Mutating an antibody Fv against a recombinase family protein

The target is a recombinase family protein from Bacillaceae: MKCAIYIRTASKNNQDYHLKTQTERLERYIAERKWELFNSYIDIGSGTNKHKNLQAMIEDAQNNKFDVILSTDPSRLFRNPEQSSKMKKLCELNEIHIITLDGSINTSNEM

The starting Fv, with VH and VL each numbered sequentially, is: VH: QVQLQESGPGLVKPSETLSLTCAVSGHSINGGLIWGWIRQPPGRGLEWIGSIKNLETTYTNPSLKSRATISVDTSKNQFSLKLNSVTAADTAVYYCARVRKRNPSILYWGQGTLVTVSS VL: DIQLTQSPSFLSASVGDRVTIICRASQGISNYLAWYQQKPGKAPKLLIYAASRLKSGVPSRFSGSGSGTEFTLTISSLQPEDFATYYCQQGYSTPLTFGQGTKVEIK

Computed backbone of the complex, before any changes:
């Protein structure tokens, strides 16, 4: 499967540590399954607006460029139930799995 | 919601080409996925004709011996079937379809259109 | 090609009956089996996918089970709107293939 990795870190002061930690965990998950990394989408800053790379990932999802969105936990992907619902609907329509490493989200067995 | 609608001539002469188009609404086909065609002769069972995956890779039923061609027009949000050299055995109701990619099943069916092959 | 054989081909039943339809595959297909309902003059309608997954909006009286080579569609209490022809379909490999169908009729 082709995977999109989404990574978000809230603070410049901690971005190297958080970015490196998320990247290493996500890449290990892909390697253990012999999956292909399609692209990494990385946002740095607060969780408010200016999620350019999240939006770019959504556009690539709608064009079926990859099969899986992979992130460490749901808080990286969305901030509220409304965003969660929209993301899940878009992924269902385009047959894209959402997997979080904490195990709270895994749609890969439903499709 | 996602809807599929077949269109094309209902009558085709033997030896000619059957040509059908499926209009898709409620979902864009420019992202790829799997779009296909199924037929059902009157009073008989279902036969998968073929599918196009990710806008480029086609799979066709070997029973049709390469007579079937599936193509996509993303600007019109449509995909099409051409079946060459038809005979009376190709008389059927033709359905366009959205096929699930990982555990293939027909998620959405078109309404169906009867195509009769007759002189 | 993977052949699917349905049993029975024809079934006469009354409203309220429990109905069981079997689909057998000529080789193992894991859980790559779907069930469809078709009424005369209408397109088929997906009921069950991945052998046991009920499609959204399908009544809970429909259920699917099985894996490998034998699969079952069950209607727990037949309703008047359930008189139709039922097809199984495998998605394990191309060509995608369908069972010959099971016609469920009243009485």
């Amino acid at each position: 499967m082709k995977c999109a990795i989404y990574i978000r870190t809230a603070s410049k002061n901690n971005q190297d540590y958080h970015l490196k930690t998320q990247t290493e965990r996500l890449e290990r998950y892909i390697a253990e399954r012999k999956w292909e990394l399609f692209n990494s989408y990385i946002d740095i800053g607060s969780g408010t607006n200016k999620h350019k790379n999240l939006q770019a990932m959504i556009e690539d999802a709608q064009n079926n460029k990859f099969d899986v969105i992979l992130s460490t936990d749901p808080s990286r992907l969305f901030r509220n139930p409304e965003q969660s619902s929209k993301m899940k609907k878009l992924c269902e329509l385009n047959e894209i799995h959402i997997i979080t490493l904490d195990g709270s989200i895994n749609t890969s067995n439903e499709m | 919601q996602v809807q599929l609608q077949e269109s094309g001539p209902g009558l085709v002469k033997p030896s000619e080409t059957l040509s059908l188009t499926c209009a898709v609404s409620g979902h864009s086909i420019n992202g790829g996925l799997i779009w296909g065609w199924i037929r059902q002769p009157p009073g008989r069972g279902l036969e998968w004709i073929g599918s196009i995956k990710n806008l480029e890779t086609t799979y066709t039923n070997p029973s049709l011996k390469s007579r079937a061609t599936i193509s996509v027009d993303t600007s019109k949000n449509q995909f099409s079937l051409k079946l060459n050299s038809v005979t009376a055995a190709d008389t059927a109701v033709y359905y366009c379809a959205r096929v699930r990619k990982r555990n293939p099943s027909i998620l959405y069916w078109g309404q169906g259109t009867l195509v009769t092959v007759s002189s | 090609d993977i052949q699917l054989t349905q049993s029975p081909s024809f079934l006469s039943a009354s409203v309220g009956d429990r109905v069981t339809i079997i689909c057998r595959a000529s080789q193992g297909i894991s859980n790559y089996l779907a069930w469809y309902q078709q009424k005369p003059g209408k397109a088929p309608k997906l009921l069950i996918y991945a052998a046991s997954r009920l499609k959204s909006g399908v009544p809970s009286r429909f259920s699917g089970s099985g894996s490998g080579t034998e699969f079952t569609l069950t209607i727990s209490s037949l309703q008047p709107e359930d008189f139709a022809t039922y097809y199984c379909q495998q998605g394990y490999s191309t060509p995608l293939t369908f069972g010959q169908g099971t016609k469920v009729e009243i009485k």

All structures and outcomes here are computational: a prediction, not an assay, decides each result.

After the first trial's mutations, VH Gly32Arg, VH Arg102Phe and VL Ala50Gly, the binder is predicted to hold the target about as tightly as the starting design, which remains the baseline. In CDR-H1, VH Arg32 gains a salt bridge to target Asp67 but lies near the like charge of target Lys2. In CDR-H3, VH Phe102 trades hydrogen bonds to target Glu95 and His97 for broader packing. VL position 50 makes no lasting contact either way. Gains and costs may cancel.

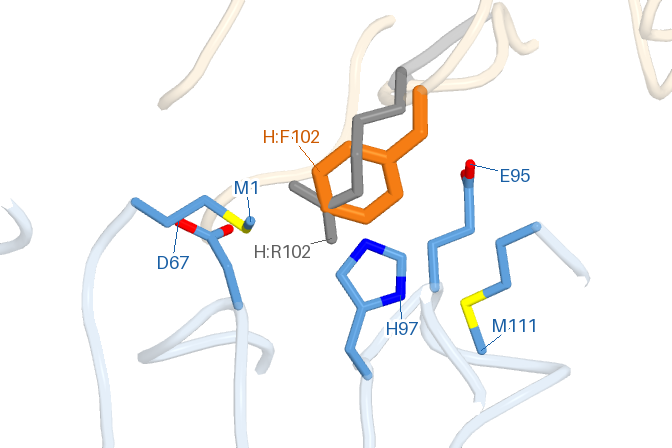
VH Arg102Phe, with the old side chain gray, the new one orange, and target Met1, Asp67, Glu95, His97 and Met111 blue. In every panel, a dashed line is a polar contact in that particular model; the text goes by what most predictions agree on, which may be fewer bonds.

Due to VH His27Tyr and VH Gly31Thr in trial 2, the modelled interaction is undermined. In the baseline's CDR-H1, VH His27 rests against target Leu93 and hydrogen-bonds to target Asn94, while VH Gly31 grazes target residues 62 to 64. The variant cannot be placed reliably, so its contacts offer no explanation.

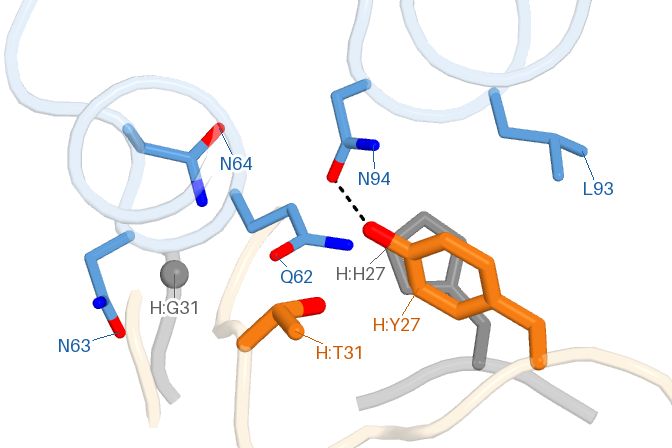
VH His27Tyr and Gly31Thr, with target Gln62, Asn63, Asn64, Leu93 and Asn94.

Consider trial 3, VH Gly31Arg with VH Gly32Arg, which improves predicted binding and becomes the baseline. VH Arg31 lies against target Asn63. Where glycine had no stable contact, VH Arg32 forms a salt bridge with target Asp67 and hydrogen-bonds to target Asn64 and the backbones of target Phe66, Asn94 and Glu95. Arginine's several donors suit such a cluster of oxygens. VH Lys101 loses its own bridge to Asp67. Unlike in trial 1, VH Arg32 avoids target Lys2, which may help explain the different outcome.

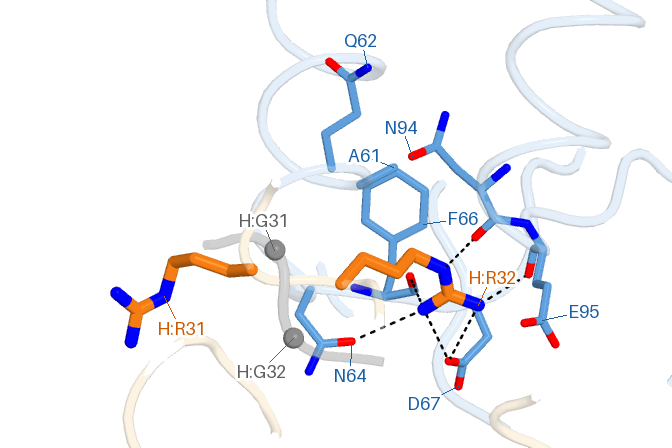
VH Gly31Arg and Gly32Arg, with target Gln62, Asn64, Phe66, Asp67, Asn94 and Glu95.

Trial 4 sets VH Arg102Phe and VL Arg53Phe against the target: essentially no predicted effect, and the baseline stays. VH Arg102, now salt-bridged to target Asp67, gives way to a ring touching target Asp67, His97 and Met111. In CDR-L2, VL position 53 exchanges a hydrogen bond to the backbone of target Asn109 for packing against target Glu110. The new packing seems to repay the lost polar bonds and no more.

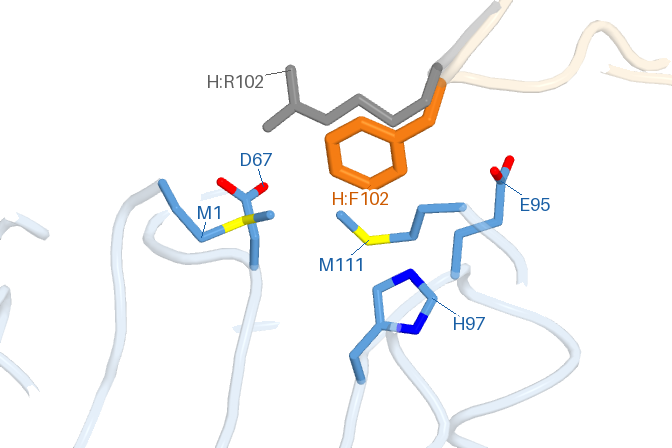
VH Arg102Phe, with target Met1, Asp67, Glu95, His97 and Met111.

After VH Arg98Ile and VH Arg102Phe in trial 5, the binder is expected to hold on more tightly than the baseline, and both are kept. VH Ile98 gives up a salt bridge to target Glu95 and a hydrogen bond to the backbone of target Leu93, with no stable replacement. VH Phe102 loses the arginine's bridge but lies against target Asp67 and Glu95, bonding to the latter through its backbone. Meanwhile VH Asn30 reaches target Gln62, and VH Leu33 meets target Leu93. Since Phe102 appeared in two neutral trials, removing VH Arg98 may be what lets CDR-H1 settle, though neither mutation is tested alone.

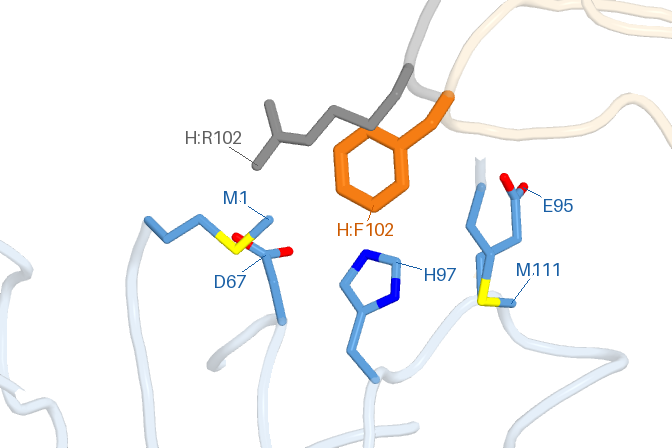
VH Arg102Phe among target Met1, Asp67, Glu95, His97 and Met111.

Due to VH Leu33Trp, VH Asn54Asp and VL Tyr49Ala in trial 6, the predicted interaction is severely undermined. In the baseline, VH Leu33 sits against target Leu93 and Asn94, VH Asn54 brushes target Asn63 and Asn64, and VL Tyr49 grazes target Glu110. No dependable arrangement emerges for the variant. Tryptophan may be too bulky here, but the other mutations could also be responsible.

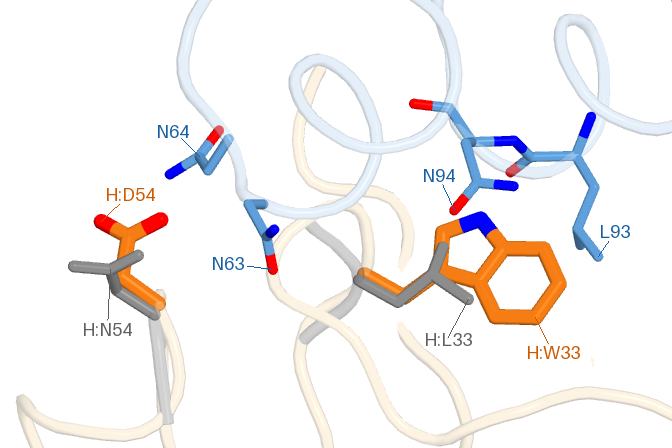
VH Leu33Trp and Asn54Asp overlaid on the baseline pose, with target Asn63, Asn64, Leu93 and Asn94.

Consider trial 7, VH His27Val with VH Asn30Thr, which greatly worsens predicted binding. VH His27 contacts target Leu93 in the baseline, and VH Asn30 hydrogen-bonds to both target Gln62 and Asn94. Shorter, beta-branched side chains may fail to reach these partners, although the variant's placement is too uncertain to show this.

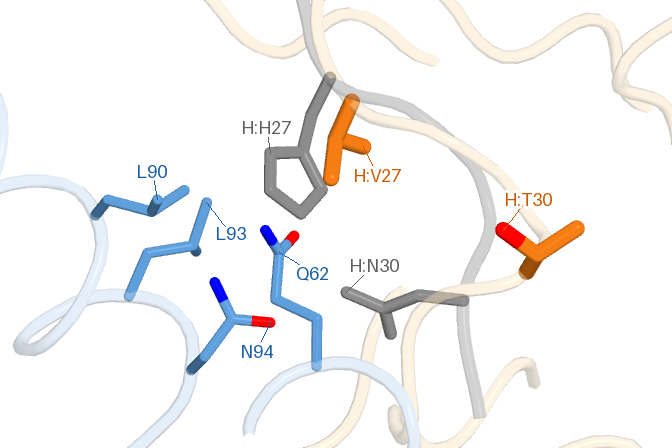
VH His27Val and Asn30Thr overlaid on the baseline pose, with target Gln62, Leu90, Leu93 and Asn94.

Trial 8 presents VH Arg32His, VH Leu33Arg and VH Phe102Trp to the target: strongly unfavorable in the prediction, with no trustworthy pose. Histidine is short and mostly neutral, so it probably cannot reproduce the bonds from VH Arg32 to target Asp67 and the surrounding backbone. The other mutations put a charge where leucine met target Leu93 and enlarge the ring beside target Glu95, and either could add to the loss.

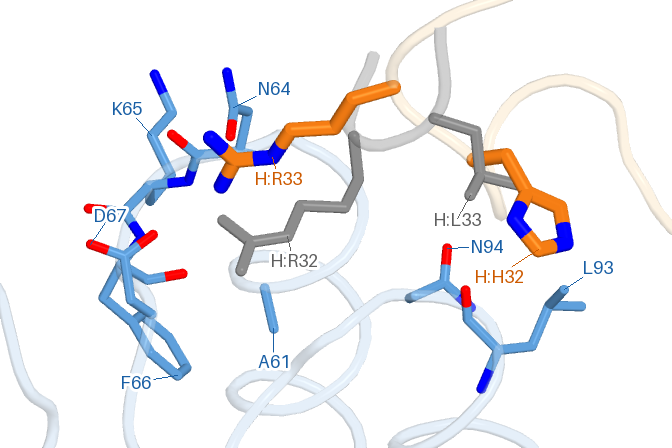
VH Arg32His and Leu33Arg overlaid on the baseline pose, with target Asn64, Phe66, Asp67, Leu93 and Asn94.

After VH Leu33Ile, VH Leu107Trp and VL Arg53Phe in trial 9, the modelled binder grips more tightly than the baseline, and all three are carried forward. VH Ile33 keeps leucine's contacts with target Leu93 and Asn94, and VL Phe53 lies against target Glu110, as the arginine does in the baseline. VH Trp107 reaches target Glu92, whereas leucine only skimmed target Leu93. Nearby, VH Val2 meets target Leu93, VH Arg100 bonds to the backbone of target Glu92, and VH Lys101 regains its bridge to target Asp67. Wider coverage of the helix around Leu93 is a plausible cause, but no single mutation can claim it.

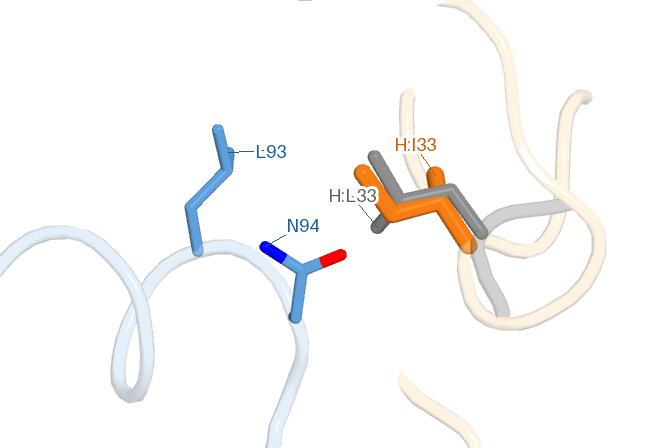
VH Leu33Ile, with target Leu93 and Asn94.

Due to VH Asn103Arg and VL Phe53Tyr in trial 10, the computed interaction is weakened. VH Arg103 bonds to the backbones of target Glu110 and Met111, where asparagine had no regular partner, and VL Tyr53 adds a bond to the backbone of target Asn109. However, VH Val2 leaves target Leu93 and VH Phe102 leaves target Met1. New hydrogen bonds at the target's chain end may be worth less than the packing lost.

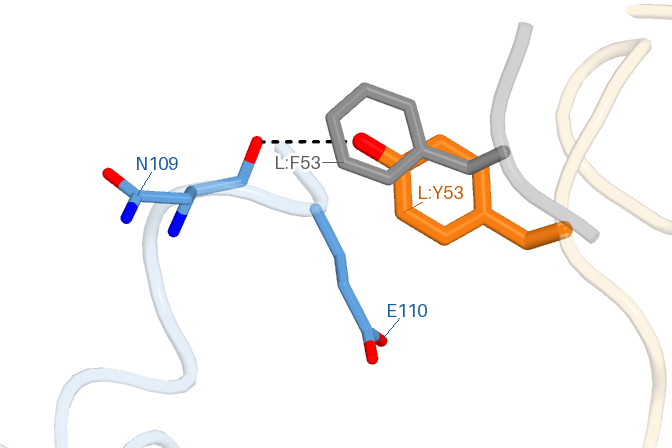
VL Phe53Tyr, with target Asn109 and Glu110.

Consider trial 11, VH Arg32Gly with VL Phe53Ala, which sharply worsens expected binding. VH Gly32 keeps the backbone hydrogen bond to target Gln62, but the whole side-chain network disappears, including the bridge to target Asp67. VH Lys101 loses its bridge too, and VL Ala53 scarcely reaches target Glu110. Both truncations remove contacts, so both may contribute.

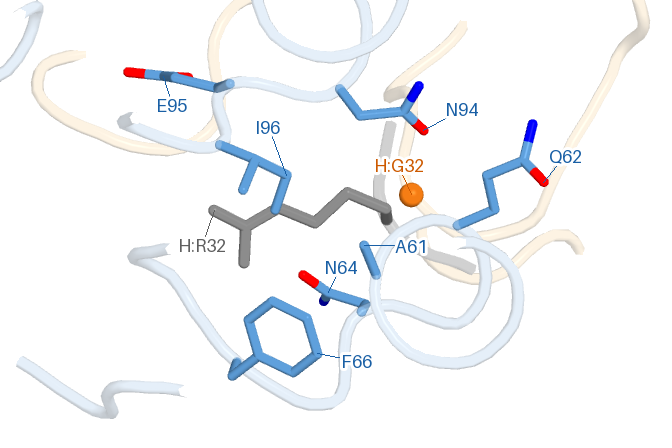
VH Arg32Gly, with target Gln62, Asn64, Phe66, Asn94 and Glu95.

Trial 12 brings VH Arg32Gly and VH Phe102Trp to the target: strongly unfavorable as modelled. The arginine's network vanishes again. VH Trp102, despite its size, retains only target Glu95, losing phenylalanine's contacts with target Met1, Asp67 and Met111. Two large losses sharing one mutation suggest that VH Arg32 is an anchor, though each includes a second change.

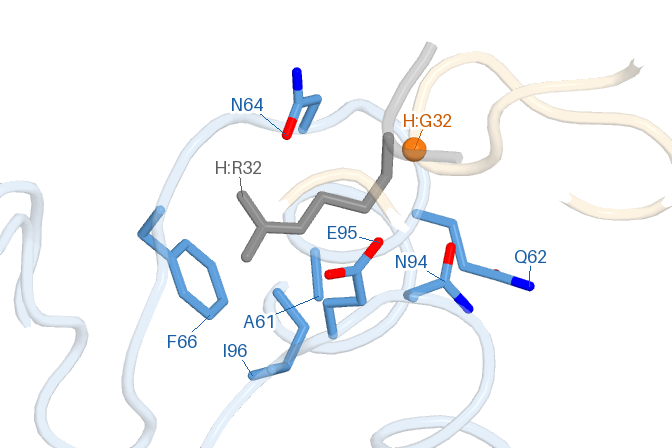
VH Arg32Gly among target Ala61, Gln62, Asn64, Phe66, Asn94, Glu95 and Ile96.

After VH Arg32Tyr, VH Asn54Arg and VL Tyr49Arg in trial 13, the binder is predicted to hold on far more loosely than the baseline. Tyrosine cannot supply a salt bridge to target Asp67. The baseline's hydrogen bonds from VH Asn54 to target Asn64 and from VL Tyr49 to target Glu110 are also at risk. Without a reliable model of the complex, the cause remains uncertain.

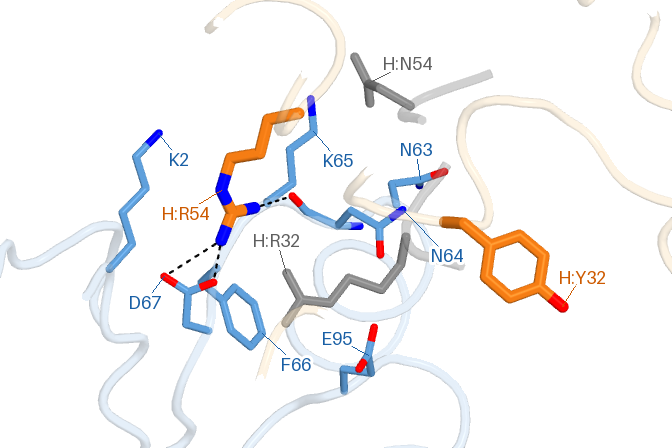
VH Arg32Tyr and Asn54Arg, with target Lys2, Asn63, Asn64, Asp67 and Glu95.

Due to VH Phe102Ala, VH Trp107Arg and VH Tyr108Trp in trial 14, the predicted interaction is undermined. VH Ala102 keeps its backbone bond to target Glu95 but loses the ring's packing. VH Arg107 trades packing against target Glu92 for hydrogen bonds to the helix backbone and a salt bridge to target Glu95, while VH Trp108 touches target Leu93 as tyrosine did. The new bridge apparently cannot offset the lost aromatic contacts and the broken bridge from VH Lys101 to target Asp67.

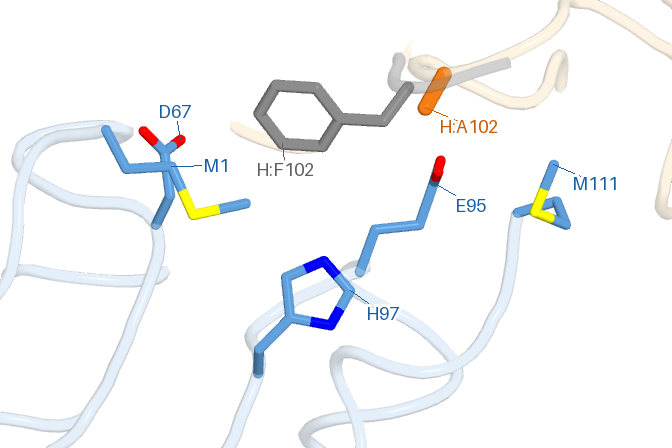
VH Phe102Ala, with target Met1, Asp67, Glu95, His97 and Met111.

Consider trial 15, combining VH Ile98Asp, VH Tyr108Glu and VL Phe53Val, which makes predicted binding much worse. In the baseline, VH Tyr108 covers target Leu93, VH Ile98 just brushes it, and VL Phe53 rests on target Glu110. Two carboxylates would plausibly suit neither that leucine nor its acidic neighbors, target Glu92 and Glu95, but the variant has no convincing pose to confirm this.

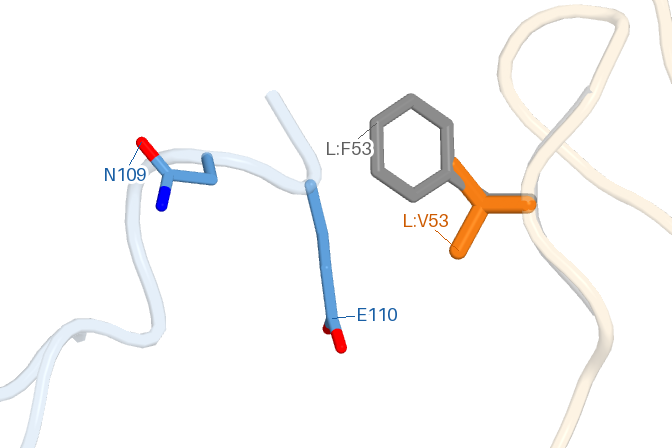
VL Phe53Val overlaid on the baseline pose, with target Asn109 and Glu110.

The best design is that of trial 9, confidently modelled and predicted to bind far better than the start. It carries VH Gly31Arg, Gly32Arg, Leu33Ile, Arg98Ile, Arg102Phe and Leu107Trp, plus VL Arg53Phe: VH: QVQLQESGPGLVKPSETLSLTCAVSGHSINRRIIWGWIRQPPGRGLEWIGSIKNLETTYTNPSLKSRATISVDTSKNQFSLKLNSVTAADTAVYYCAIVRKFNPSIWYWGQGTLVTVSS VL: DIQLTQSPSFLSASVGDRVTIICRASQGISNYLAWYQQKPGKAPKLLIYAASFLKSGVPSRFSGSGSGTEFTLTISSLQPEDFATYYCQQGYSTPLTFGQGTKVEIK

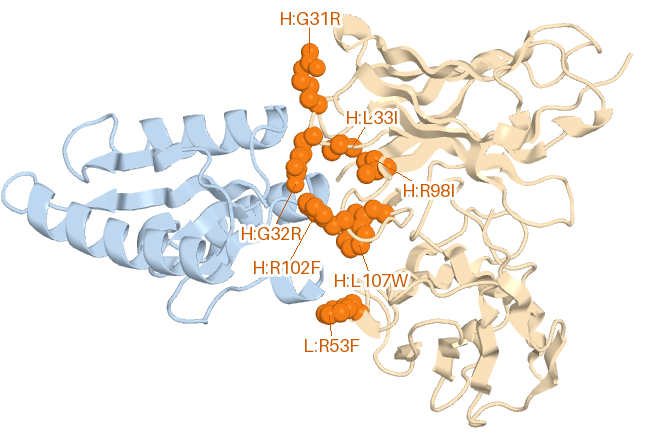
The final complex, with the target pale blue, the binder pale orange, and side chains that differ from the start as orange spheres.

The predictions favor a binder that pairs well-placed positive charge with broad packing. Arginine at VH 32, accompanied by VH Arg31, engages target Asp67 and the nearby backbone, with VH Lys101 sharing the aspartate and VH Asn30 linking target Gln62 and Asn94. Around target Glu92 and Leu93, they favor histidine at VH 27, a medium aliphatic side chain at VH 33, isoleucine at VH 98 and aromatic rings at VH 107 and 108. Phenylalanine fits VH 102, while VL Tyr49 and Phe53 cover target Glu110.

The disfavored combinations replace VH Arg32, shorten VH 27 and 30, put bulk or charge at VH 33, resize the side chain of VH Phe102, or bring acids near target Leu93. Because the mutations come in groups, these preferences are inferences, and an added hydrogen bond or salt bridge is no guarantee of better predicted binding.